The target is the transcription regulator PadR N-terminal domain-containing protein from Nocardia.

Target sequence: MATQRARRTPLALAVLSLLNERPMHPYEMQALIKDRHVGRVVRMRGGSVYDTVARLAASGLIEPVGTSRAGARPERTSYEITATGRGELDSLLDEYLAEPINEYPRFPAGLAHILNLAPERAAELLDRRAAALRAASAELTADLAAAKVAGIPEIVLIEGELQRELLDTELRWVARAARRIADGDLPWPT

Starting minibinder sequence: MTFEELAADPEQRKRLKRVAKKSFHAIDFLEFQLKKEADSGGERSKQAKEDLKVLKKVKEELKK

Modelled complex:
């Protein structure tokens, strides 16, 4: 039971998805996964993919290719997904795409305690956040436009399109909140 | 505009690399489409082969 939770991570999803395309060595998986947004949010050491591969293999979701001896030089071993592994990939996608959960983001957590700041400081910090969001949205918009000019269809870029919408929505809210605090339209209780 | 022309612009090349690092499928999809055009035998086949050479260089740059 506890091992199922350890296997059901964004990194495990990425590994299963790659191996569903073709067998590969863990070093190739790591190269394809690095610098992903998930990897930047979760600090990943060079061994995180290897740990994930070991857990997936121990659970029968992936298996060695080419009849390597058990325990012999795992870093040189290609893996392939099993039928059970494909079922788990499908189950993870079903869950991740259909079932919203509380991911506990930091910004709402900070907002919940905003009264610990003077109104002027709160507005200043939200203005700083708006500037950062505006810059991030502009960069992502330009990046997505370049990909579309290159002929990459929108569905292939869909997670980026969602991220742009989220940045823009948060930007609108944050800029408006900062203005309302500064203008006295959101007064602190006395 | 061809991929060769797009990737010749340093700013567009940088943007494409950022997309490639954040999407497993973007560059693979583009490569698949270009290979399909290269194999078609039409006039775009020659340009698609040149685009594939440039795409290979871009992919090598991503490995840094």
């Amino acid at each position: 039971m506890a091992t199922q939770r350890a296997r059901r991570t964004p990194l495990a999803l990425a590994v299963l998805s790659l191996l569903n395309e073709r067998p590969m060595h863990p070093y190739e998986m790591q190269a394809l996964i690095k610098d992903r947004h998930v990897g930047r949010v979760v600090r990943m050491r060079g061994g995180s993919v290897y740990d994930t591969v070991a857990r997936l293999a121990a659970s029968g979701l992936i298996e060695p290719v080419g009849t390597s001896r058990a325990g012999a030089r795992p870093e040189r071993t290609s893996y392939e997904i099993t039928a059970t592994g494909r079922g788990e990939l499908d189950s993870l996608l079903d869950e991740y795409l259909a079932e919203p959960i509380n991911e506990y983001p930091r910004f709402p957590a900070g907002l919940a305690h905003i009264l610990n700041l003077a109104p002027e400081r709160a507005a200043e910090l939200l203005d700083r956040r708006a500037a950062a969001l505006r810059a991030a949205s502009a960069e992502l918009t330009a990046d997505l436009a370049a990909a579309k000019v290159a002929g990459i269809p929108e569905i292939v870029l869909i997670e980026g399109e969602l991220q742009r919408e989220l940045l823009d929505t948060e930007l609108r809210w944050v800029a408006r909140a900062a203005r309302r605090i500064a203008d006295g339209d959101l007064p602190w209780p006395t | 505009m061809t991929f060769e022309e797009l990737a010749a612009d340093p700013e567009q090349r940088k943007r494409l690399k950022r997309v490639a690092k954040k999407s497993f499928h973007a560059i693979d999809f583009l490569e698949f489409q270009l290979k399909k055009e290269a194999d078609s035998g039409g006039e775009r086949s020659k340009q698609a082969k040149e685009d594939l050479k440039v795409l290979k260089k871009v992919k090598e740059e991503l490995k840094k």

All structures and binding outcomes here are computed predictions, not laboratory measurements.

Trial 1 makes K63Q in the starting design, which is the first reference. Against the target, the K63Q form is predicted to perform worse than the reference. Lys63, in the binder's third helix, only grazes the target's Lys34, and with glutamine there the binder cannot be placed reliably. So faint a contact does not explain the loss. Lys63 stays.

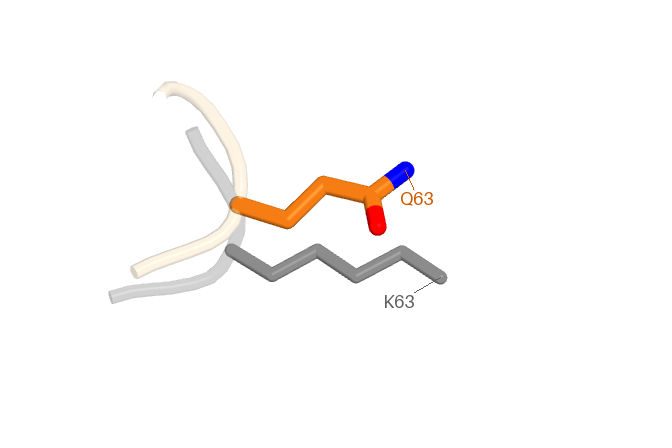
K63Q laid onto the earlier pose, with the old side chain gray and the new one orange; target residues, otherwise blue, are too distant to draw. The close-ups each come from a single predicted structure, whose polar contacts are dashed; the text goes by what most predictions agree on, which may be fewer bonds.

Trial 2 makes K22R in the binder's second helix. Of the reference and this variant, the better predicted binder is the variant. Lys22 hardly reaches the target's Glu159, whereas arginine forms a salt bridge with it and lies against the target's Leu140. The longer side chain and its broad charged tip probably close a gap that lysine leaves. The binder's Phe24 also gains contact with the target's Leu18. K22R is carried forward.

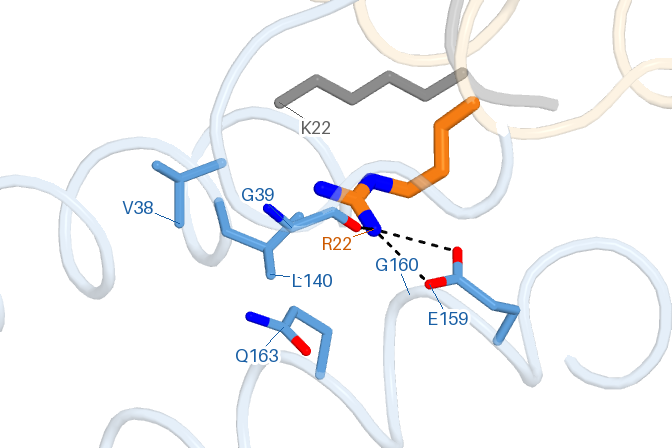
K22R with the target's Val38, Leu140, Glu159, Gly160 and Gln163.

Trial 3 makes R18Y, a turn earlier on the same helix. The expectation is that R18Y greatly weakens binding. Arg18 rests against the target's Glu139 and Asp143 and forms salt bridges with both, while the tyrosine variant has no dependable bound arrangement. A neutral aromatic ring cannot pair with these acidic groups as arginine does, which is the likely cause. Arg18 stays.

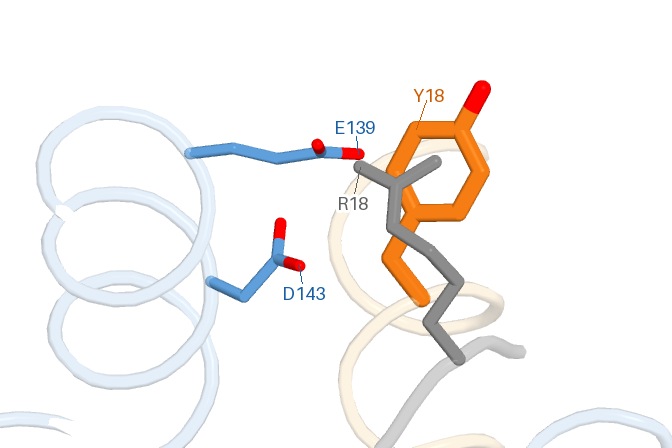
R18Y with the target's Glu139 and Asp143.

Trial 4 combines V19A and R22S in the second helix. What the pair does to modelled binding is weaken it severely. In the reference, Val19 sits against the target's Asp143 and Ala147, and Arg22 reaches the target's Leu140 and Glu159. The variant cannot be positioned with confidence. Shortening both side chains plausibly sacrifices packing as well as the salt bridge, but their shares cannot be separated. Neither edit is kept.

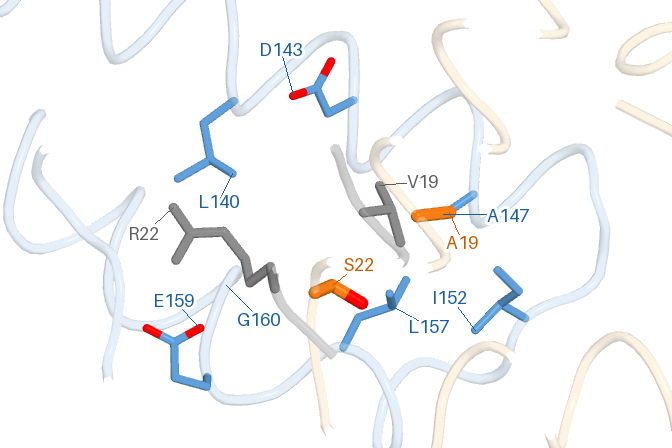
V19A and R22S laid onto the earlier pose, with the target's Leu140, Asp143, Ala147 and Glu159.

Trial 5 makes R22Y alone. The predicted interaction loses a great deal of strength against the reference. Arg22's contacts with the target's Leu140 and Glu159 give way to an uncertain placement of the binder. Tyrosine offers bulk for packing but no positive charge for the glutamate, which suggests that size alone is not enough here. Arg22 stays.

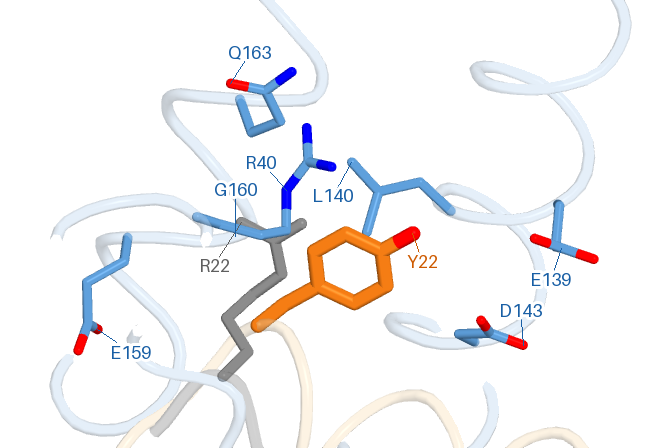
R22Y with the target's Arg40, Leu140, Glu159, Gly160 and Gln163.

Trial 6 makes F29Q, further along the second helix. According to the prediction, the variant binds the target better than the reference. Phe29 leans on the target's Pro153; glutamine instead hydrogen bonds to the target's Ser17 and meets its Glu21. An amide seems well suited to these polar neighbours.

The change spreads beyond that site. The binder's Met1, Leu6 and His25 gain contact with the target's Val149, Ala146 and Leu18, respectively, while the binder's Phe24 and Ala26 leave the target's Leu18 and Ile152. Some of the benefit may therefore come from a resettling of the whole binder. F29Q is carried forward.

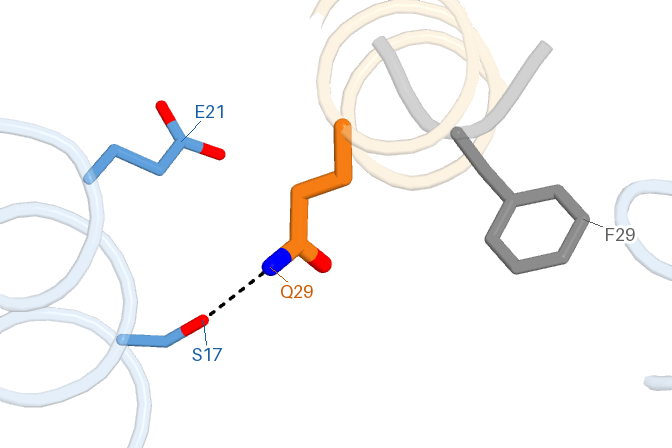
F29Q with the target's Ser17 and Glu21, the old binder laid onto the new pose.

Trial 7 combines A7V in the first helix with K21E in the second. Against the target, this form is predicted to perform better than the reference. Position 7 makes no lasting target contact with either side chain. The binder's Lys21 lies against the target's Val38, whereas the glutamate only brushes the target's Arg36 and His37.

Elsewhere, the binder's His25 takes up contact with Val38, its Arg22 comes close to the target's likewise positive Arg40, and its Arg15 and Leu16 leave the target's Ala146. These mixed changes do not clearly explain the gain, and neither edit can be credited alone. Both are carried forward.

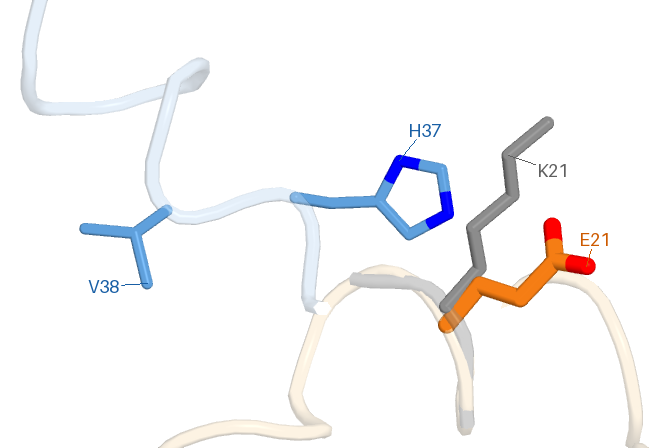
K21E with the target's His37 and Val38.

Trial 8 combines V19I with E21K, which restores the binder's original lysine. Of the reference and the variant, the better binder in the prediction is the variant. Ile19 keeps valine's contacts with the target's Asp143 and Ala147 and adds Leu144. Position 21 only skims the target's Arg36 and His37 with either charge, and the binder's His25 gains a hydrogen bond to the target's Ser17. Fuller hydrophobic packing from isoleucine's extra carbon is a plausible reason, though the trial does not isolate it. Both edits enter the reference.

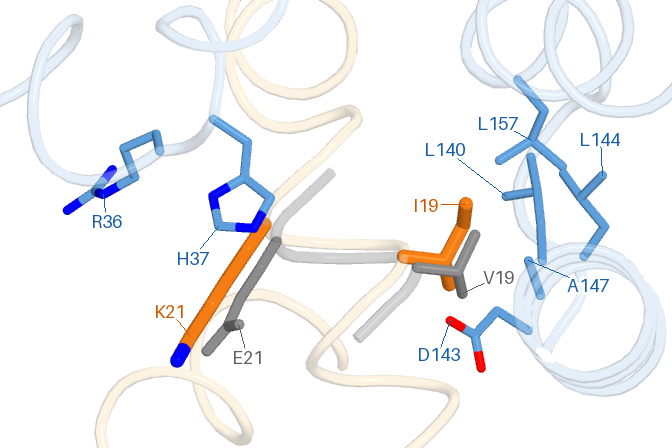
V19I and E21K with the target's Arg36, His37, Asp143, Leu144 and Ala147.

Trial 9 combines Q12K and L16Y, early in the second helix. The pair is expected to weaken binding greatly. Gln12 is at the edge of contact with the target's Ala146, and Leu16 rests on the target's Ala150. No trustworthy complex emerges for the variant. This alanine-rich stretch may leave too little room for tyrosine or offer no partner for lysine's charge, and either edit could be responsible. Both are dropped.

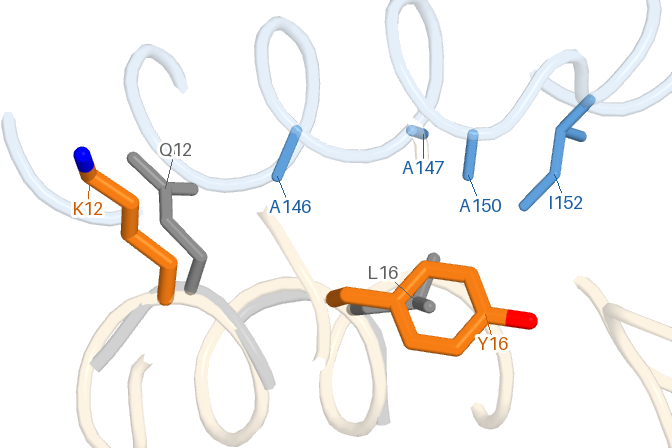
Q12K and L16Y with the target's Ala146, Ala147, Ala150 and Ile152.

Trial 10 combines F24L and I27L in the middle of the second helix. What they do to predicted binding is leave it about as it is. Leu24 lies against the target's Arg36 as phenylalanine does, while Leu27 has a looser contact with the target's Val156 than isoleucine. The binder's Ser23 gains packing against Val156, but its His25 loses the hydrogen bond to the target's Ser17 and its Gln29 leaves the target's Glu21. These hydrophobic swaps appear tolerated, but neither is kept.

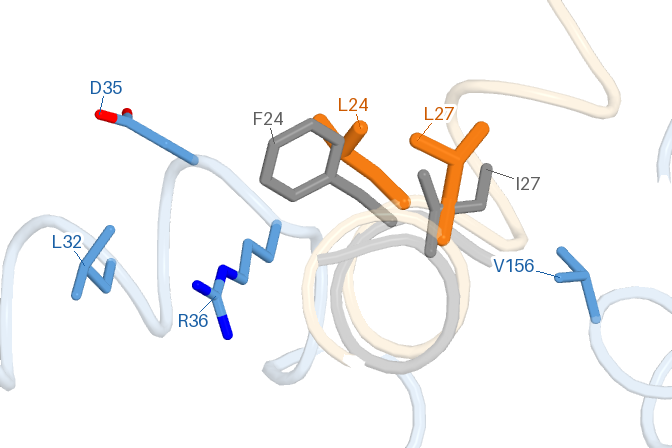
F24L and I27L with the target's Leu32, Asp35, Arg36 and Val156.

Trial 11 makes F3Y in the first helix. The modelled interaction keeps roughly the strength of the reference. Either ring sits against the target's Ala150, and the added hydroxyl finds no new partner, so the ring is probably the useful part. Phe3 stays.

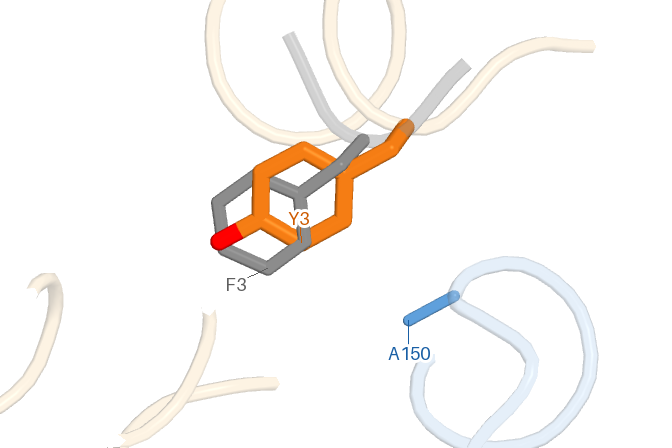
F3Y with the target's Ala150.

Trial 12 makes H25W in the second helix. According to the prediction, the variant binds much as the reference does. His25 hydrogen bonds to the target's Ser17 and touches its Leu18 and Val38. Tryptophan keeps Leu18, gives up the others and reaches the target's Ala14 and Ile33. The larger nonpolar surface may offset the lost hydrogen bond. His25 stays.

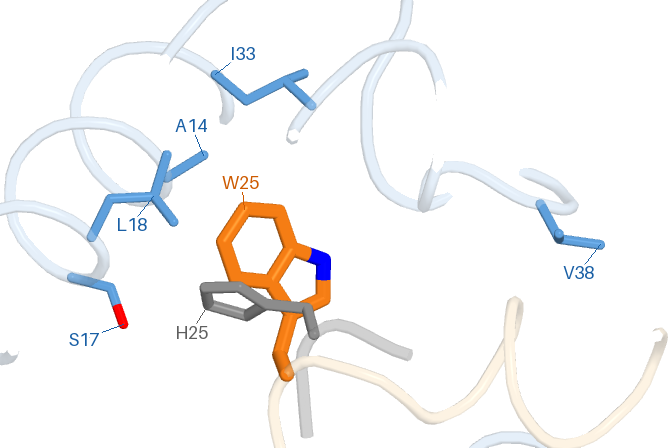
H25W with the target's Ala14, Ser17, Leu18, Ile33 and Val38.

Trial 13 makes F24P. Against the target, this form is predicted to perform far worse than the reference. Proline still meets the target's Arg36, but the binder's Arg22 leaves the target's Gly160 and Gln163, and its His25 loses the bond to the target's Ser17. New contacts from the binder's Arg15 and Leu30 to the target's Ala146 and Ile152 do not compensate. Since leucine is tolerated here in trial 10, the likelier problem is the backbone: proline lacks the amide hydrogen a helix needs and may distort this one. Phe24 stays.

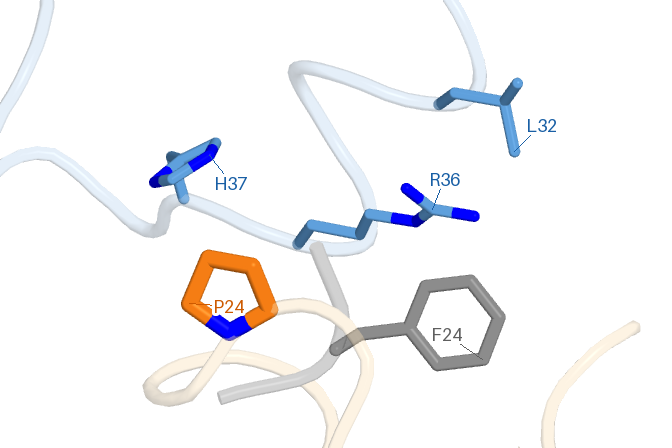
F24P with the target's Leu32, Arg36 and His37.

Trial 14 makes A38I, late in the second helix. The expectation is that binding is essentially unchanged. Neither alanine nor isoleucine makes a persistent target contact, so the added bulk apparently has nothing to engage. The binder's Arg22 stops packing against the target's Arg40, with no evident cost. Ala38 stays.

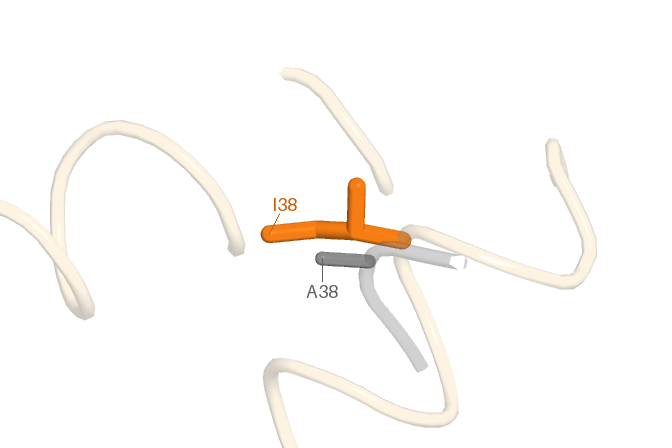
A38I, with no target residue near enough to draw.

Trial 15 makes K57R in the third helix. In the prediction, the edit leaves binding about where it is. Both side chains are positive and neither holds a contact with the target, so arginine's reach seems to have no use here, unlike at position 22. The binder's Gln29 loses contact with the target's Glu21. Lys57 stays.

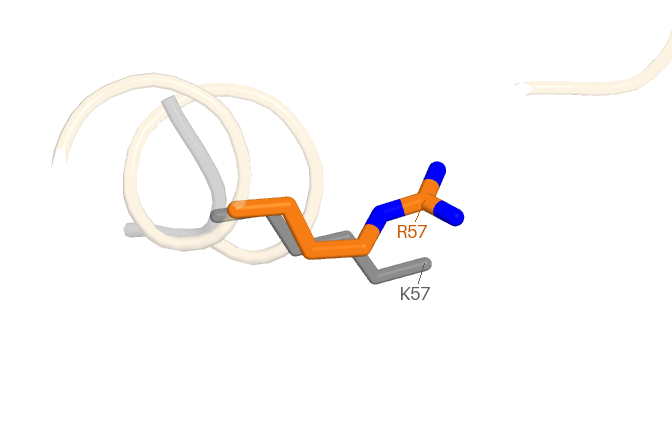
K57R, with no target residue near enough to draw.

Trial 16 pairs H25W with Q33L, both in the second helix. The computed interaction keeps about the strength of the reference. Trp25 lies against the target's Ala14, Ser17, Leu18 and Arg36, without histidine's hydrogen bond or its Val38 contact. Position 33 has no stable target contact before or after. The binder's Arg22 and Gln29 leave the target's Leu140 and Glu21, respectively. As in trial 12, the exchange appears to be even. Neither edit is kept.

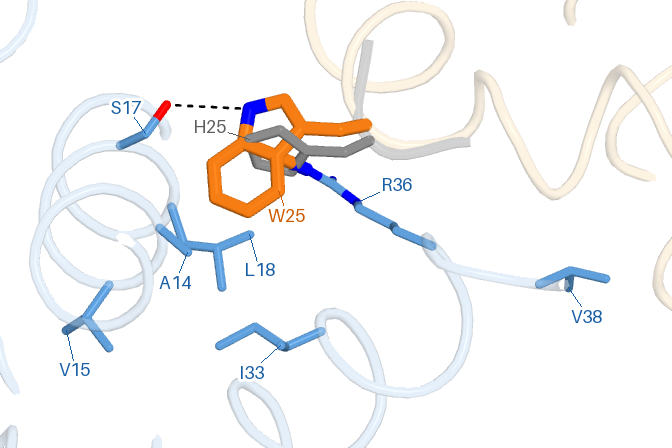
H25W with the target's Ala14, Ser17, Leu18, Arg36 and Val38.

Trial 17 combines F32Q in the second helix with V54S in the third. Of the two designs, the better predicted binder is the reference. Position 32 only grazes the target's Glu21 in either form. Val54 covers the target's loop residues Gly151 and Ile152, whereas serine retains only Gly151, and the binder's Arg22 also stops packing against the target's Arg40. Losing the hydrophobic contact with Ile152 is a plausible cause, though F32Q may contribute. Both edits are dropped.

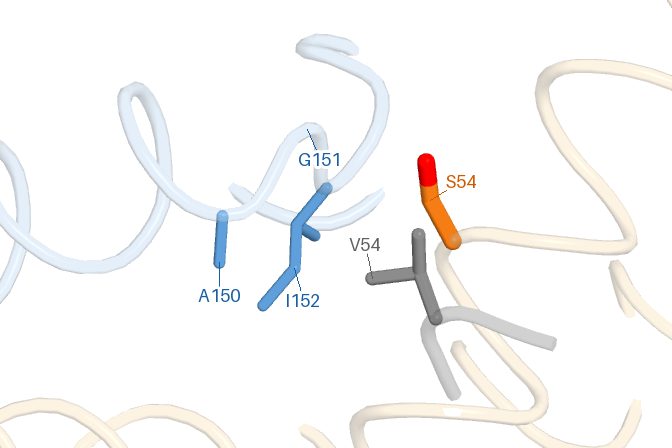
V54S with the target's Ala150, Gly151 and Ile152.

The best design overall is the reference established in trial 8. It carries A7V, V19I, K22R and F29Q, with position 21 back at lysine. It is predicted to bind far better than the starting design, through a confidently modelled interface.

Final sequence: MTFEELVADPEQRKRLKRIAKRSFHAIDQLEFQLKKEADSGGERSKQAKEDLKVLKKVKEELKK

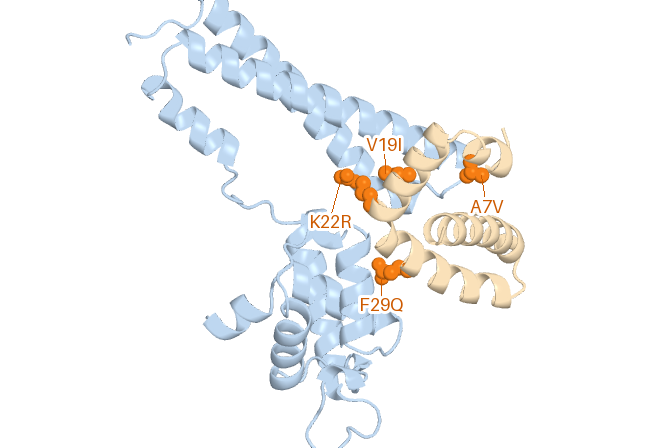
The whole final complex, with the target pale blue, the binder pale orange and the side chains that differ from the start as orange spheres.

The predictions favor a binder whose second helix carries most of the interface. They favor arginine at binder position 18, facing the target's Glu139 and Asp143, and at 22, reaching the target's Glu159. Between them, isoleucine at 19 fits against the target's Leu144 and Ala147, although its benefit is seen only alongside another edit. Glutamine is preferred to phenylalanine at 29, near the target's Ser17 and Glu21, while 25 accepts either histidine or tryptophan.

Nonpolar side chains cover the target from Val149 to Val156. The binder's Phe3, Leu6 and Leu16 meet the target's Ala150; its Ala26, Ile27 and Leu30 meet the target's Val156; and its Val54 and Val58 meet the target's Ile152. The binder's Ser23, never edited, hydrogen bonds to the backbone of Val156.

The predictions argue against replacing either arginine with a neutral residue and against proline in the middle of the second helix. On the less certain evidence of paired edits, they also disfavor a bulky ring at 16 and smaller side chains at 19 or 54. The edits tried at 33, 38 and 57, which make no lasting target contact, bring no predicted gain, and K63Q shows that even a peripheral change can carry a predicted cost.